Q: What is the target?

A: It is the sulfur carrier subunit of molybdopterin synthase from Acidimicrobiales.

Q: Here is its sequence: MNTETRITVWLPSVLRAHTGGESRALLSGSNVSQILIELVHRYPALRTHLLDDQGMLYPFITIFRNETNIRDLRFLDTELDDGDEVRILPAVAGG

And here is the starting design, an 89-residue minibinder: SEEEERYEELKERAREFMKEYPEQVDAVEFFMYRVGKAYEALKNGDEKLFRKKVSDIRRIASDPELKEKYGEEFEKILKIILKYIEEVE

This is the structural model for those sequences.
Amino acid sequence: MNTETRITVWLPSVLRAHTGGESRALLSGSNVSQILIELVHRYPALRTHLLDDQGMLYPFITIFRNETNIRDLRFLDTELDDGDEVRILPAVAGG
Amino acid sequence: SEEEERYEELKERAREFMKEYPEQVDAVEFFMYRVGKAYEALKNGDEKLFRKKVSDIRRIASDPELKEKYGEEFEKILKIILKYIEEVE
Repeated sequence: MNTETRITVWLPSVLRAHTGGESRALLSGSNVSQILIELVHRYPALRTHLLDDQGMLYPFITIFRNETNIRDLRFLDTELDDGDEVRILPAVAGG
Repeated sequence: SEEEERYEELKERAREFMKEYPEQVDAVEFFMYRVGKAYEALKNGDEKLFRKKVSDIRRIASDPELKEKYGEEFEKILKIILKYIEEVE
């Protein structure tokens, strides 16, 4: 645990009802995919808001590693370093 | 100080915007978090960190997926944020 990465995951405001109001979580994971798995393990109610029934990230979810959209990196395979931030941003309706 | 007044004014405008457009809160807070880091670096005289945080803000602001998904109303507050950055840079 302590030899792994420590990642701050910023949770979208619309999902905070499912996390007891928490705006962020400190999780361990070596890439974005692992972080999403850990997030859903911590907060099982988030699964249907983030992942379809095939386990794939909904296309209206935008994720940044620090200041870079993961679509400009390796998407869910994007590697994470200790102290990185992962920010989850759902699309605004109509946009 | 003038720097403090500019920062406080930006925070108030961001708060007012988020009240009017609550669906935009996550994107605005994403930027304002980094603006806060830049302000602290400026206040502490840490020029290297300040320039890094300014660059970070501009990188996020240039992301086309973010602009598309948050729409025209978000662009209004983003212009205000970027103007603040230009003024303190």

Where does the binder sit?

A: Its helices 2 to 4 cover target strand residues including W10, T62, F64, E85 and L89, the loops around E67 and V92, and the helix bearing S13 and R16. All structures and binding effects here are computed, not measured.

Q: Round 1 is F30D+R34I. Binder F30 rests on target F64, R87 and L89, while R34 forms salt bridges with target E67 and E85. Is the variant predicted to bind more strongly or more weakly?

A: Far more weakly, with no reliable pose. Putting a charge against a hydrophobic patch is a plausible cause, though the two mutations cannot be separated.

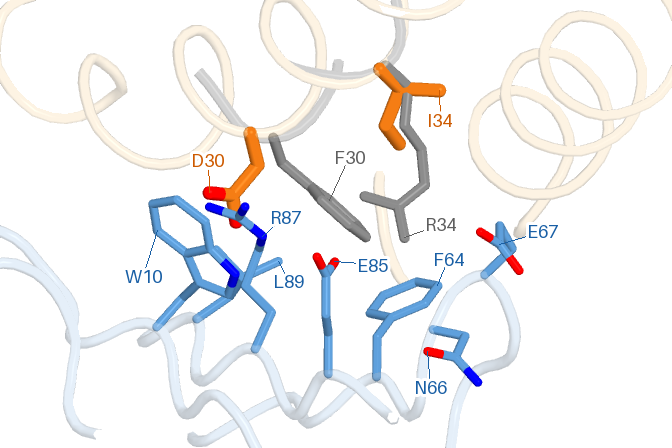
F30D+R34I overlaid on the parent pose near target F64, E67, E85 and L89, with old side chains gray, new ones orange and target residues blue. Each close-up shows one of several predicted models, with close polar atoms joined by dashes; the text goes by what most predictions agree on, which may be fewer bonds.

Q: Round 2 is E2L+R59K. Binder E2 has no steady target contact, and R59 in helix 3 leans on target E67. Does this weaken predicted binding?

A: It strengthens it, and this becomes the parent sequence. K59 touches and hydrogen-bonds to target T68, and binder K52 gains a salt bridge with target E67. The slimmer lysine may fit this loop better, but E2L could contribute.

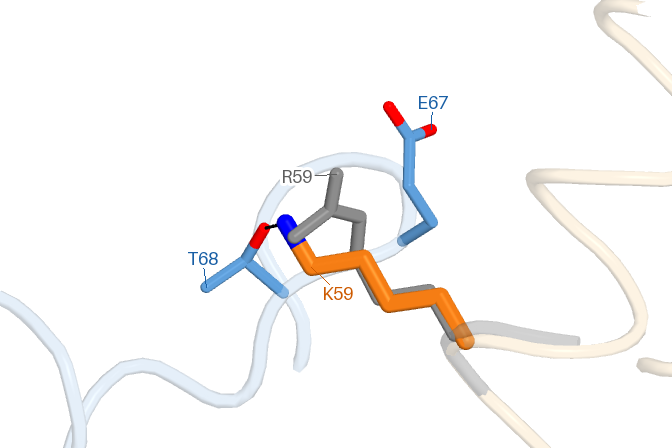
R59K beside target E67 and T68.

Q: Round 3 is E29R, at a helix 2 glutamate paired with target R16. True or false: predicted binding changes very little.

A: False; it deteriorates sharply, leaving no dependable pose. Two facing arginines probably repel each other.

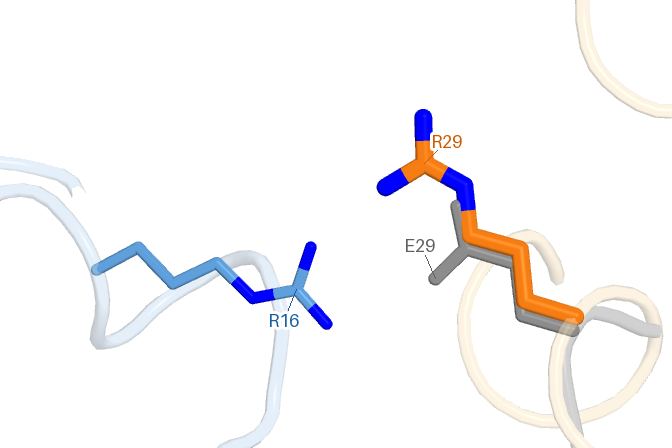
E29R overlaid on the parent pose beside target R16.

Q: Round 4 is E65S. Binder E65 in helix 4 hydrogen-bonds to target T62 and N69 and pairs with target R71. Which is expected to bind more tightly, variant or parent sequence?

A: The parent sequence. S65 keeps only the bond to target N69, presumably because serine lacks the reach and charge to serve all three partners.

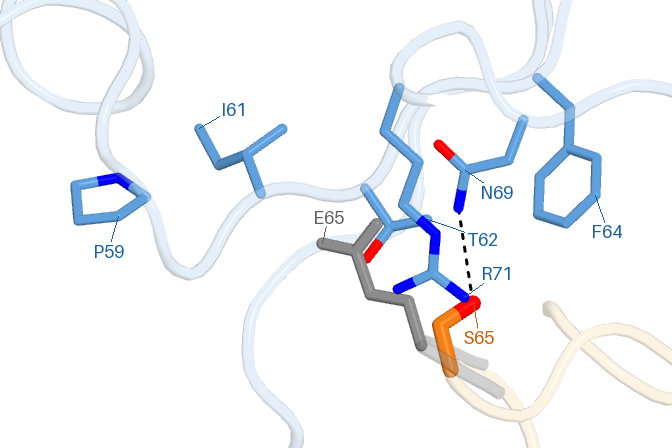
E65S with target T62, N69 and R71.

Q: Round 5 is F30L+Y33F. Binder F30 covers the patch around target F64, while Y33 lies against target W10 and hydrogen-bonds to target E85. Is this bad news?

A: Yes, predicted binding suffers badly, and the pose is uncertain. The loss of the F30 ring, the Y33 hydroxyl or both may be responsible.

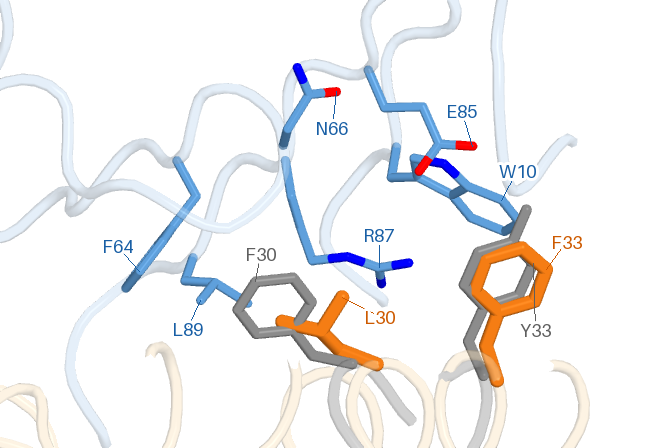
F30L+Y33F overlaid on the parent pose near target W10, F64, E85 and L89.

Q: Round 6 is K69A. Binder K69 in helix 4 touches target F60 and A91, sits near R71, and hydrogen-bonds to T62 and the backbones of P59 and V92. Harmful or helpful?

A: Roughly neutral in the prediction, so the parent sequence stays. A69 keeps the target A91 contact and V92 backbone bond, and binder L66 now meets target F64. Relief from repulsion by target R71 may offset the lost bonds.

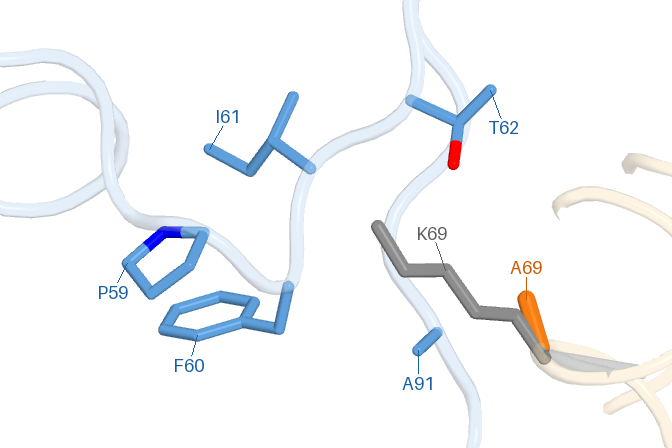
K69A with target P59, F60, T62 and A91.

Q: Round 7 is R34Y. Binder R34 in helix 2 bonds to the backbone of target N66 and pairs with target E67 and E85. A stronger predicted binder, or a weaker one?

A: A much weaker one, without a trustworthy pose. This parent sequence may depend on those salt bridges, though there are no new contacts to check that against.

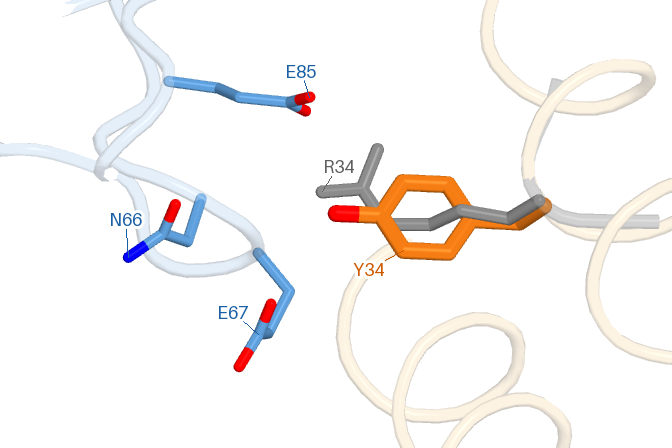
R34Y overlaid on the parent pose near target N66, E67 and E85.

Q: Round 8 is Y33W+D56N. Binder Y33 contacts target W10 and E85, and D56 in helix 3 sits against the like-charged target E67. Might this make a weaker binder?

A: Yes, it is predicted to. W33 keeps target W10 but loses E85, while N56 hydrogen-bonds to target E67 and binder K52 loses its salt bridge. Those losses may outweigh the new bond.

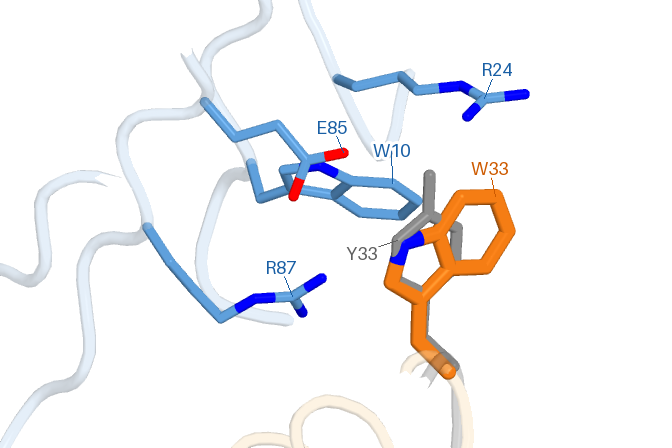
Y33W with target W10, E85 and R87.

Q: Round 9 is D26V. Binder D26 in helix 2 touches target P12, hydrogen-bonds to the side chain and backbone of S13, and pairs with R16. True or false: little changes.

A: False; modelled binding falls steeply, and no clear pose emerges. Valine's side chain cannot accept hydrogen bonds, which likely leaves target S13 without a partner.

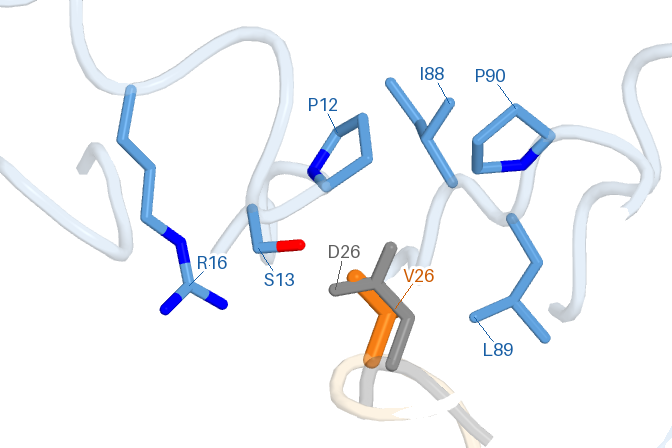
D26V overlaid on the parent pose near target P12, S13 and R16.

Q: Round 10 is D56R+Y70I. Binder D56 adjoins target E67, while Y70 in helix 4 lies against target P90 and V92 and bonds to the P90 backbone. Which is predicted to bind more tightly, variant or parent sequence?

A: The parent sequence, by far. R56 forms a salt bridge with target E67, but binder K52 loses its own, and I70 makes no steady contact. Losing the tyrosine may be the larger cost, though this round does not isolate it.

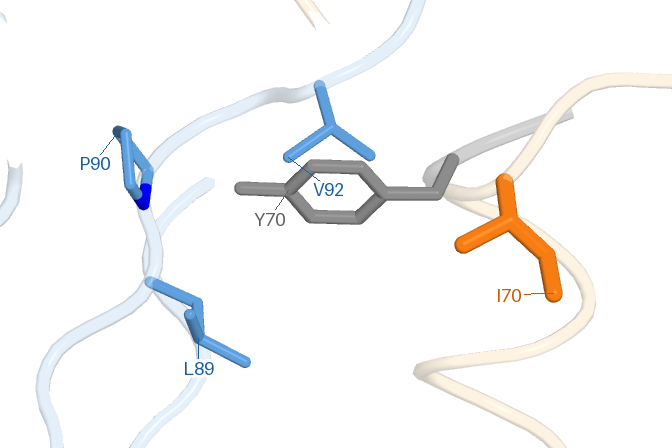
Y70I with target L89, P90 and V92.

Q: Round 11 is D63N. Binder loop residue D63 touches target F64 and hydrogen-bonds to N69, close to the target's acidic D72. Is that bad news for binding?

A: Yes, predicted binding drops greatly, with no reliable pose. The contacts do not explain it, since asparagine can still hydrogen-bond and should ease the repulsion.

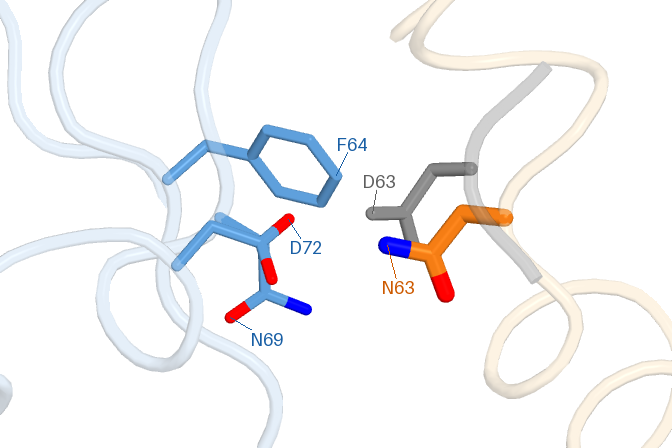
D63N with target F64, N69 and D72.

Q: Round 12 is F30N alone, replacing the ring on target F64, R87 and L89. Harmful or helpful?

A: Very harmful in the prediction, and the binder cannot be placed with confidence. A small polar amide probably cannot cover this hydrophobic patch, which fits the earlier losses involving aspartate and leucine.

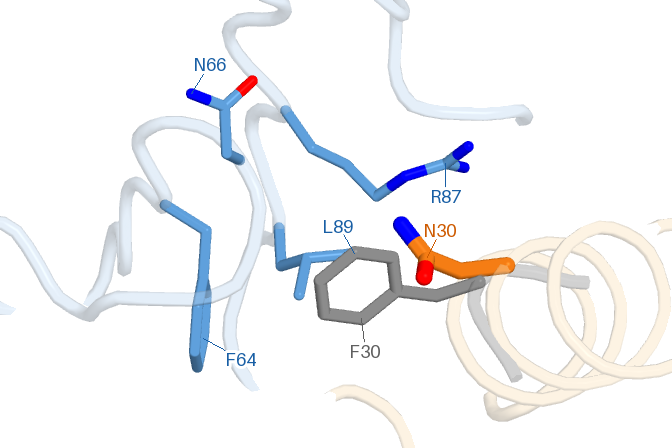
F30N overlaid on the parent pose near target F64, R87 and L89.

Q: Round 13 is Y70R, replacing the tyrosine against target P90 and V92. Stronger or weaker?

A: Far weaker, as computed, with no settled pose. As with isoleucine, the likely problem is losing a flat ring that covers nonpolar residues while aiming a hydroxyl at the backbone.

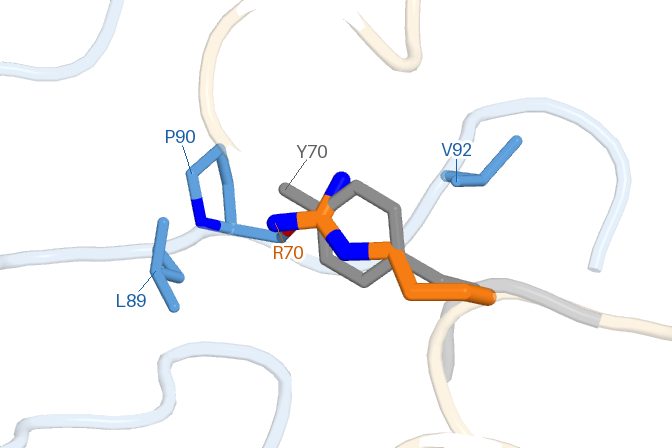
Y70R overlaid on the parent pose near target L89, P90 and V92.

Q: Round 14 is R15K+P64K+K69H. Binder R15 and P64 have no steady target contacts, while K69 meets target P59, F60, T62, A91 and V92, near R71. Is the variant weaker?

A: No, it is predicted to be stronger, and becomes the parent sequence. H69 keeps those partners except target P59, and the like-charge pairing with R71 disappears. Binder L66 gains contact with target F64, although binder D26, E29 and K52 lose their salt bridges. A mostly neutral histidine may suit this spot, but the gain belongs to the three mutations together.

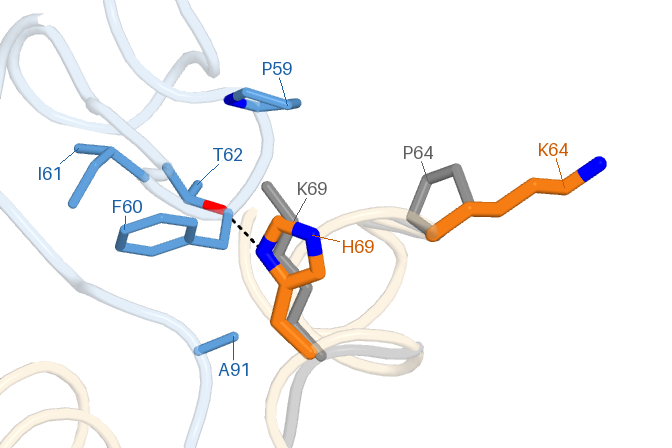
P64K+K69H with target P59, F60, T62 and A91.

Q: Round 15 is D26G+E65N. Binder D26 holds target P12 and S13, and E65 reaches target T62, N69 and R71. True or false: predicted binding hardly moves.

A: False; it deteriorates greatly, and the pose is unresolved. Both carboxylates seem useful, since replacing either one alone also hurts.

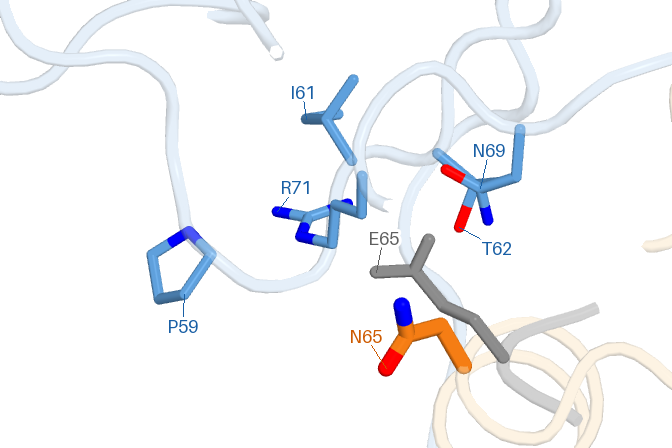
E65N with target T62, N69 and R71.

Q: Round 16 is R34Y on the current parent sequence. Binder R34 bonds to target N66 and pairs with E67 and E85, near the target's positive R87. Which is predicted to bind more tightly?

A: The variant, which is carried forward. Y34 lies against target E67 and hydrogen-bonds to its backbone, and binder K52 regains its salt bridge there. Removing a charge near target R87 may help. The same mutation is very harmful in round 7, so its effect appears to depend on R15K+P64K+K69H, for reasons the contacts do not reveal.

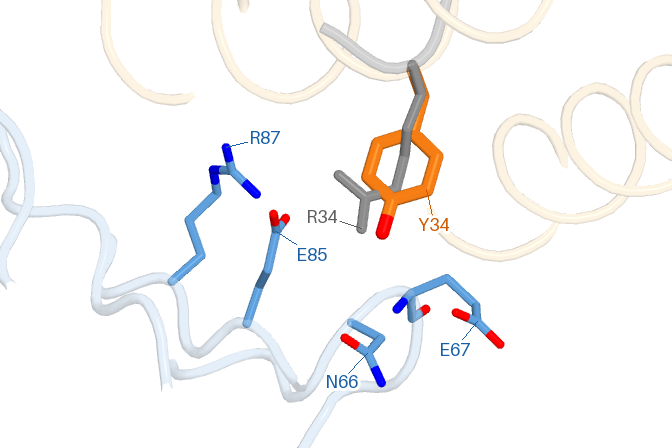
R34Y with target N66, E67, E85 and R87.

Q: Which design is best overall?

A: The one carrying E2L+R15K+R34Y+R59K+P64K+K69H. It is predicted to bind far better than the start, with a confidently modelled interface.

Its sequence is: SLEEERYEELKERAKEFMKEYPEQVDAVEFFMYYVGKAYEALKNGDEKLFRKKVSDIRKIASDKELKEHYGEEFEKILKIILKYIEEVE

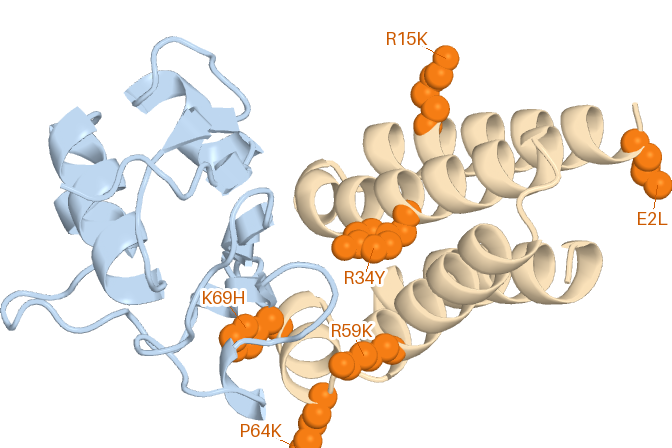
The final complex, with the target pale blue, the binder pale orange and side chains that differ from the start as orange spheres.

Q: What does this target want from a binder?

A: The predictions favor aromatic anchors: binder F30 on target F64 and L89, Y70 on target P90 and V92, and probably Y33 between target W10 and E85. Around them they favor acidic side chains: binder D26 at target S13, E29 at target R16, D63 at target N69, and E65 at target T62, N69 and R71.

Other binder positions allow more choice. Position 69 keeps its backbone bond as lysine, alanine or histidine. H69 and K59 each feature in an improvement, though neither is tested alone, and Y34 is favored only in the later background. The predictions argue against stripping the anchors of their rings, shortening or neutralizing those acids, or placing a positive charge opposite target R16.